# Designing a nanobody against SdhE

The target is FAD assembly factor SdhE from a Gammaproteobacteria bacterium.

Target sequence: MLNELEKKILWQCRRGLWELDAILIPFVEKCFSSLDDSEITQFRELLSYEDIELFDILVNKKEFEDKALGSMVAKIIEFQNSSLGVKN

Starting nanobody, numbered sequentially rather than by an antibody scheme: QVQLVESGGGLVQAGGSLRLSCAASGSIFNIINPGWYRQAPGKQRELVATIFDDGVTNYADSVKGRFTISRDNAKNTVYLQMNSLKPEDTAVYYCRHALFTDHRALAYWGQGTQVTVSS

Backbone model:
Amino acid sequence: MLNELEKKILWQCRRGLWELDAILIPFVEKCFSSLDDSEITQFRELLSYEDIELFDILVNKKEFEDKALGSMVAKIIEFQNSSLGVKN
Amino acid sequence: QVQLVESGGGLVQAGGSLRLSCAASGSIFNIINPGWYRQAPGKQRELVATIFDDGVTNYADSVKGRFTISRDNAKNTVYLQMNSLKPEDTAVYYCRHALFTDHRALAYWGQGTQVTVSS
């Protein structure tokens, strides 16, 4: 069963924008258990971004300059490309 | 409306210490990771430190071991203790609060406080 942190993170992933929800929720459901503590912290930091910022980063794939969060963004995009059938 | 007021900046000699405070007022519901960012002239704003509601912290590599973020939930205040300051730490320091309301993530920023570290 999901621990309390995973439940909170899933709640934070539900942004009410279907494009973001379709990326974030499956990522947590399939990948969260494989993240180490540093990766979980970076994901929590990313979730604190405003919805428009996340949309630009994850949906529009705009260039993102934060080095630490950039690795997490790349991981989410790789998951999206492999799981949701989105081709480069 | 959330209002953030930073204080504690100033001029200090290299090797010295400062303690920044950021007091939040207004309708605050669930703050998820208050934090500090800084911006030096001609540079982009960069993360310094954040602290989550369960006490987990995140620091920029450049400040690890020298800066400590903490929070006092009763006062709705977040602190940044800055030790062993270097001239490279000179910047305007901004407090940021991220919170969730109605499944939206919102960020509020303070107006900034100047920190100047002389060599």
């Amino acid at each position: 069963m999901l621990n309390e942190l995973e439940k909170k993170i899933l709640w934070q992933c539900r942004r009410g924008l279907w494009e973001l929800d379709a990326i974030l929720i499956p990522f947590v459901e399939k990948c969260f258990s494989s993240l180490d503590d540093s990766e979980i912290t970076q994901f929590r930091e990313l979730l604190s971004y405003e919805d428009i910022e996340l949309f630009d980063i994850l949906v529009n794939k705009k260039e993102f300059e934060d080095k630490a969060l950039g690795s997490m963004v790349a991981k989410i995009i790789e998951f999206q490309n492999s799981s949701l059938g989105v081709k480069n | 409306q959330v209002q953030l007021v930073e204080s504690g900046g100033g001029l200090v000699q290299a090797g010295g210490s400062l303690r920044l405070s950021c007091a939040a007022s207004g309708s605050i519901f669930n703050i998820i990771n208050p934090g500090w960012y800084r911006q030096a002239p001609g540079k982009q704003r960069e993360l310094v430190a954040t602290i989550f509601d369960d006490g987990v912290t995140n620091y920029a590599d450049s400040v690890k071991g020298r800066f400590t973020i903490s929070r006092d939930n009763a006062k709705n205040t977040v602190y940044l203790q800055m030790n062993s300051l270097k001239p490279e730490d000179t910047a305007v320091y901004y407090c940021r609060h991220a919170l969730f309301t109605d499944h939206r993530a919102l960020a509020y920023w303070g107006q900034g406080t100047q920190v100047t570290v002389s060599s």

All structures and binding outcomes here are computed predictions, not measurements.

## Design 1: R96M

Q: Would the starting nanobody, our first reference, bind better or worse after R96M?

A: Far worse, by prediction. In CDR3, R96 hydrogen-bonds to the backbone of target S48. Methionine's side chain cannot donate that bond, which may explain why no reliable pose emerges. R96 stays.

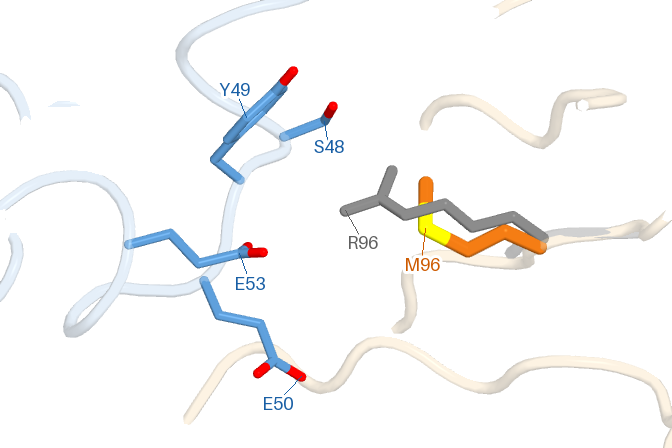
R96M overlaid on the reference pose near target S48, Y49 and E50, with the old side chain gray, the new one orange and target residues blue. These views use one predicted model apiece and draw its polar contacts as dashes; the text follows the consensus of the predictions, so the two can differ.

## Design 2: A105Y

Q: Is binding preserved in the A105Y variant?

A: Yes, predicted binding is essentially preserved. A105 in CDR3 only grazes the target, whereas tyrosine packs against target Q12 and R15. However, binder A98 loses target S48 and binder F100 loses target R15, perhaps cancelling the gain. The reference stands.

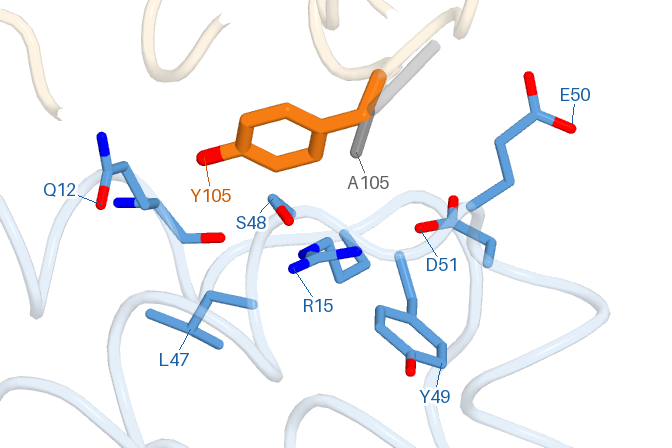
A105Y beside target Q12, R15 and the stretch from L47 to D51.

## Design 3: D53N

Q: Does D53N favour binding or disfavour it?

A: It strongly disfavours predicted binding. D53 in CDR2 forms salt bridges with target K8 and R44. Asparagine is similar in size but neutral and yields no dependable pose, suggesting that the charge matters. D53 stays.

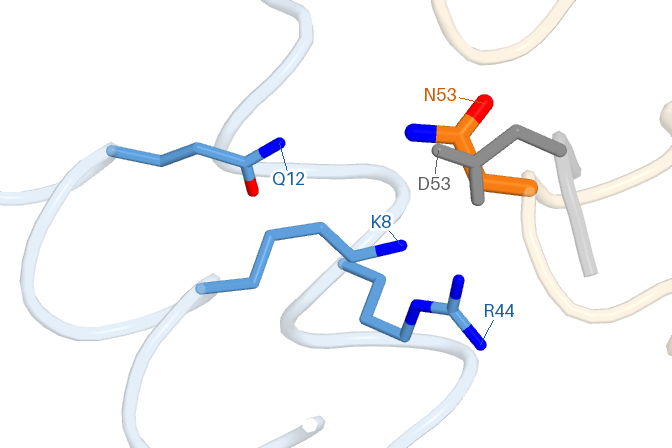
D53N overlaid on the reference pose near target K8, Q12 and R44.

## Design 4: L106V

Q: Does L106V hurt or help binding?

A: Neither, in the model. Both side chains merely brush target E50 from CDR3. Elsewhere, binder L47 gains packing against target E45 and binder N58 a hydrogen bond to target Q42, without evident benefit. The mutation is dropped.

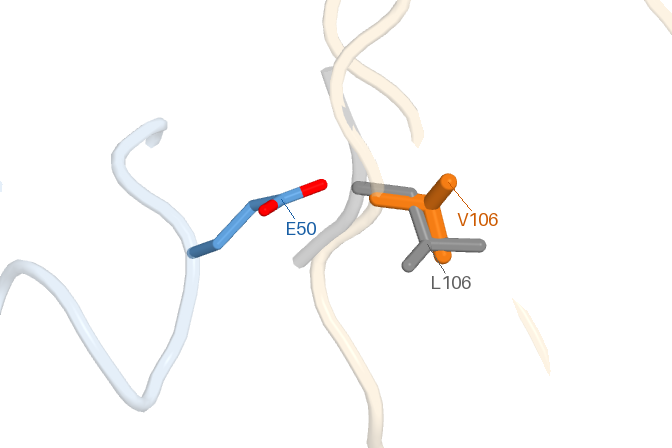
L106V beside target E50.

## Design 5: D53A

Q: Would the nanobody bind better or worse after D53A?

A: Much worse, the prediction says. Alanine cannot form the salt bridges to target K8 and R44, and the pose again becomes uncertain. Both neutral replacements point to a need for negative charge, so D53 remains.

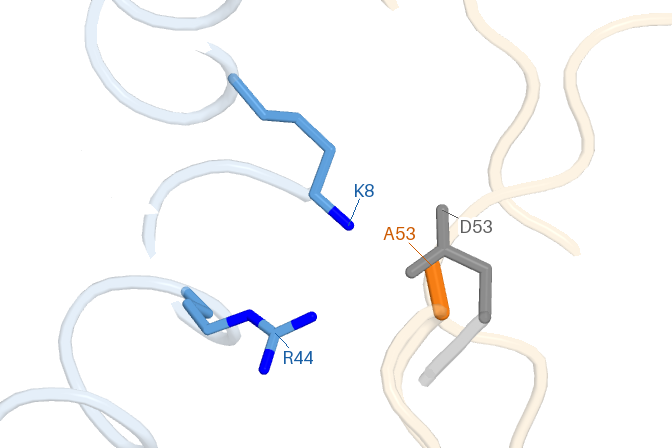
D53A overlaid on the reference pose near target K8 and R44.

## Design 6: R104E

Q: Is binding preserved with R104E?

A: Yes, it is expected to be similar. R104 in CDR3 skims target D51, and glutamate skims target R14 and D51. Binder F100 loses target R15, while binder H103 loses its packing against target W11 and its bond to target R14. Reversing the charge brings no net gain, and R104 stays.

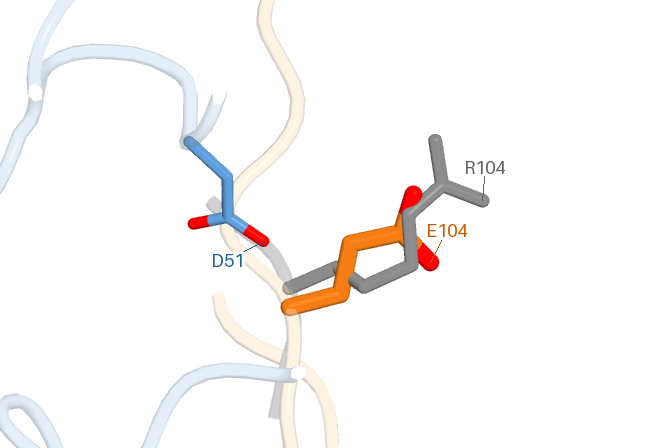
R104E beside target D51.

## Design 7: F100L+A105L

Q: Does F100L+A105L favour binding or disfavour it?

A: It favours predicted binding. In CDR3, L100 keeps phenylalanine's packing against target W11 and Q12 but gives up R15. L105 rests against target R15, S48, Y49 and E50, which alanine hardly reaches. Binder A98 loses target S48, and the binder L47 and N58 contacts from design 4 appear.

Leucine plausibly fills spare room at position 105, but neither mutation is tested alone, so they share the credit. This design becomes the reference.

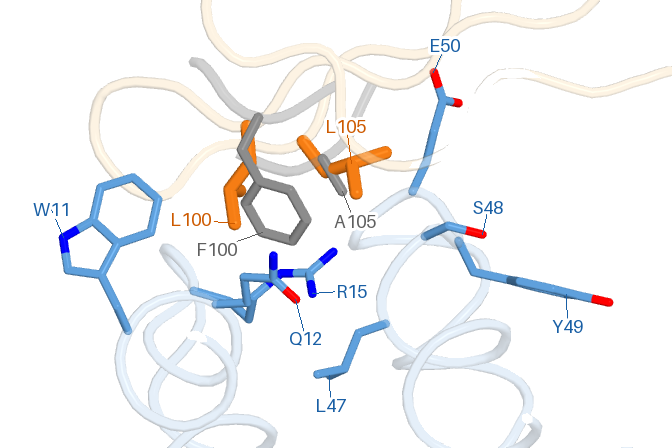
F100L+A105L among target W11, Q12, R15, S48, Y49 and E50.

## Design 8: H103I

Q: Does H103I hurt or help binding?

A: Neither, as computed. H103 in CDR3 hydrogen-bonds to the backbone of target R14, while isoleucine only grazes target R15, G16 and D51. That bond seems dispensable, though the reference keeps H103.

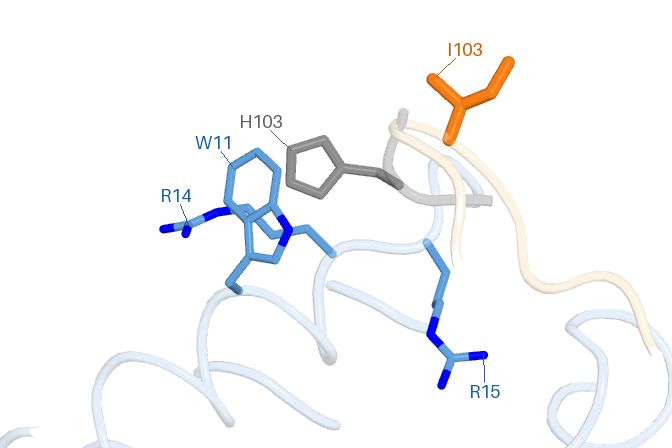
H103I near target W11, R14 and R15.

## Design 9: N33T

Q: Would binding be better or worse after N33T?

A: Neither, it is predicted to be similar. In CDR1, asparagine's hydrogen bond to target S48 gives way to threonine packing against the same residue, apparently an even trade. N33 stays.

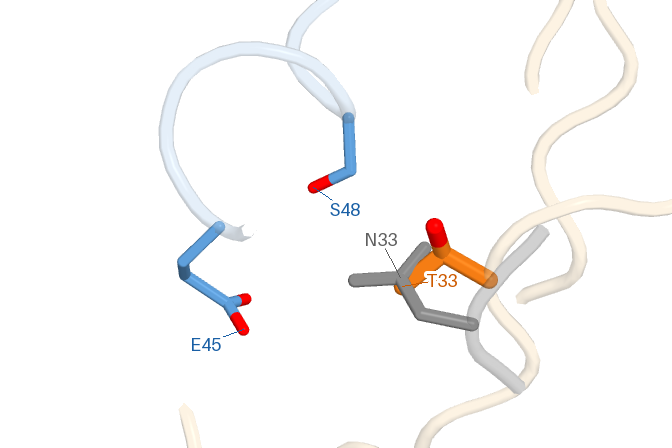
N33T near target E45 and S48.

## Design 10: H103G

Q: Is binding preserved in the H103G variant?

A: Yes, modelled binding is essentially unchanged. Glycine loses the bond to the target R14 backbone and has only glancing contact with target R14, R15 and D51. As with isoleucine, this suggests that histidine's side chain contributes little. The reference stands.

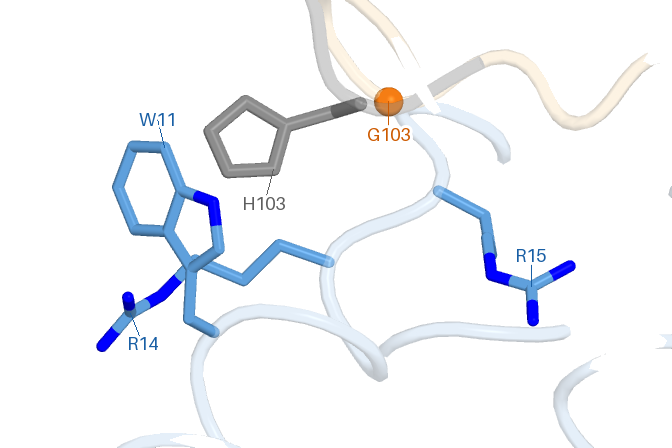
H103G near target W11, R14 and R15.

## Design 11: L100Y

Q: Does L100Y favour binding or disfavour it?

A: It favours binding in the prediction. Tyrosine retains leucine's packing against target W11 and Q12, adds R14, and hydrogen-bonds to the backbones of W11 and R14. Binder H103 also gains a backbone-to-backbone bond with target G16. A ring with a polar tip probably suits this mix of packing surface and exposed backbone. Y100 joins the reference.

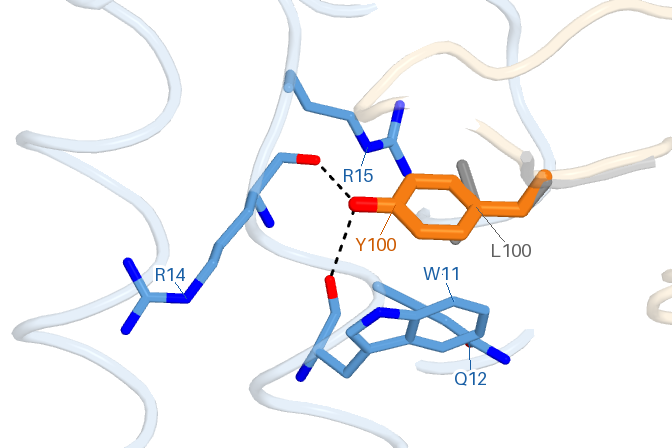
L100Y among target W11, Q12, R14 and R15.

## Design 12: P34Q

Q: Does P34Q hurt or help binding?

A: It helps predicted binding greatly. Neither residue at this CDR1 position makes a lasting target contact. Binder A98 regains target S48, while binder L105 loses target R15 and binder A107 loses its backbone bond to target E50.

These contacts do not explain the gain. Replacing proline may relieve a backbone constraint or improve the nanobody's own packing. Q34 is carried forward.

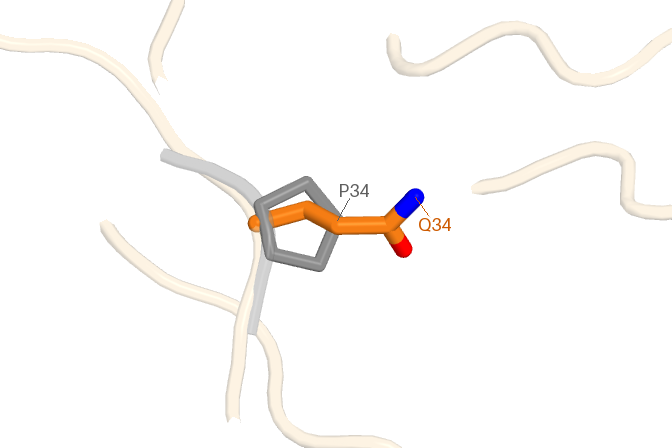
P34Q, with no target residue close enough to be drawn.

## Design 13: D54I

Q: Would the nanobody bind better or worse after D54I?

A: Far worse, according to the model. D54 in CDR2 forms a salt bridge with target R44, and with isoleucine no trustworthy pose is found. A branched hydrocarbon is probably a poor partner for that positive charge. D54 stays.

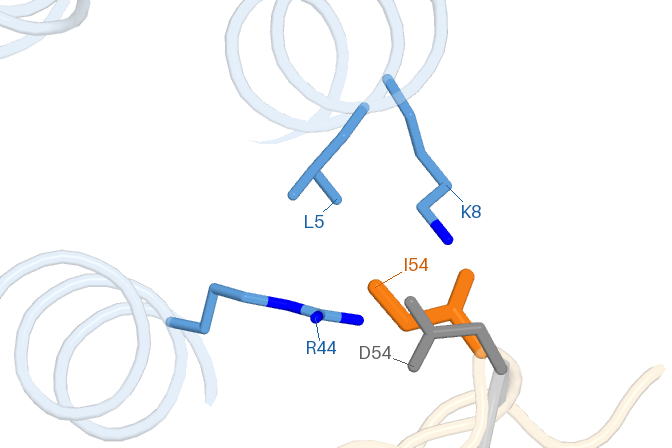
D54I overlaid on the reference pose near target L5, K8 and R44.

## Design 14: F52R

Q: Is binding preserved with F52R?

A: No, predicted binding is sharply reduced. F52 in CDR2 lies against target R44 and E45, whereas the arginine variant cannot be placed reliably. Losing the flat ring is a likely cause, possibly compounded by repulsion from target R44. F52 stays.

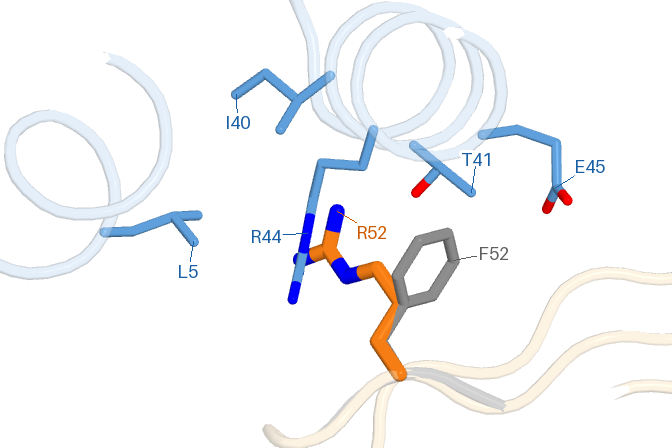
F52R overlaid on the reference pose near target T41, R44 and E45.

## Design 15: F52M

Q: Does F52M favour binding or disfavour it?

A: It strongly disfavours computed binding. Methionine still packs against target R44 and E45, and the only contact lost is the backbone bond between binder H103 and target G16. That hardly explains so large a drop, but both replacements suggest that the rigid aromatic shape matters. F52 remains.

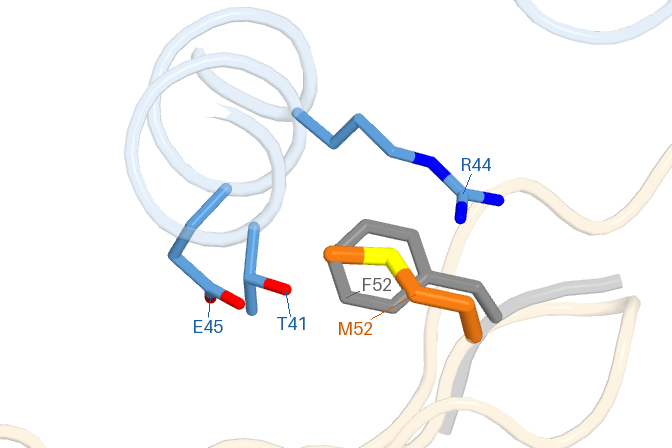
F52M near target T41, R44 and E45.

## Design 16: R104S

Q: Does R104S hurt or help binding?

A: Neither, by prediction. Serine, like arginine, scarcely reaches target D51. Together with R104E, this suggests a peripheral position that is indifferent to charge. The reference is unchanged.

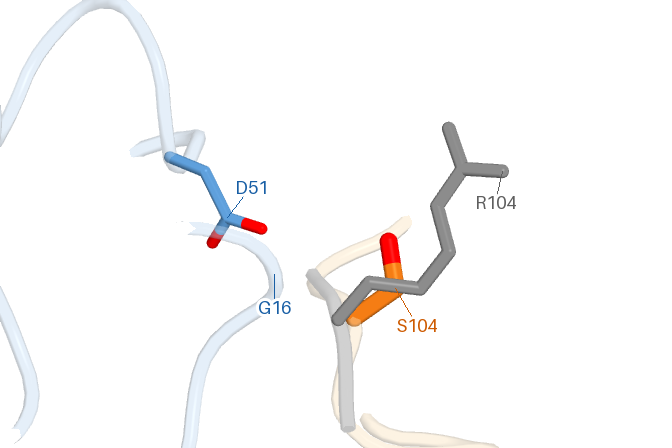
R104S near target G16 and D51.

## The resulting nanobody

The best design overall is design 12, which carries P34Q+F100Y+A105L relative to the start. It is predicted to bind far better than the starting nanobody, and its interface is modelled with confidence.

Final sequence: QVQLVESGGGLVQAGGSLRLSCAASGSIFNIINQGWYRQAPGKQRELVATIFDDGVTNYADSVKGRFTISRDNAKNTVYLQMNSLKPEDTAVYYCRHALYTDHRLLAYWGQGTQVTVSS

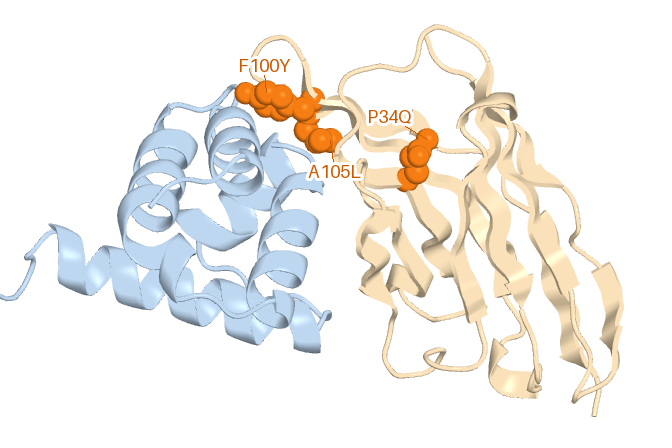
The whole final complex, with the target pale blue, the binder pale orange and the side chains that differ from the start as orange spheres.

## What SdhE wants from a binder

In CDR2, the predictions favour acidic side chains at binder positions 53 and 54, facing the basic patch of target K8 and R44, and phenylalanine at 52 against target R44 and E45.

In CDR3, they favour R96 bonding to the target S48 backbone, and Y100 combining packing with bonds to the target W11 and R14 backbones. Binder L105 fits along target S48 to E50, although its benefit is seen only in a paired mutation. In CDR1, glutamine is strongly preferred to proline at 34, despite making no steady contact.

The mutations tried at binder positions 33, 103, 104 and 106 make little predicted difference. The changes to avoid, on these predictions, are neutralising D53 or D54, removing the ring of F52, and giving up the hydrogen-bonding side chain of R96.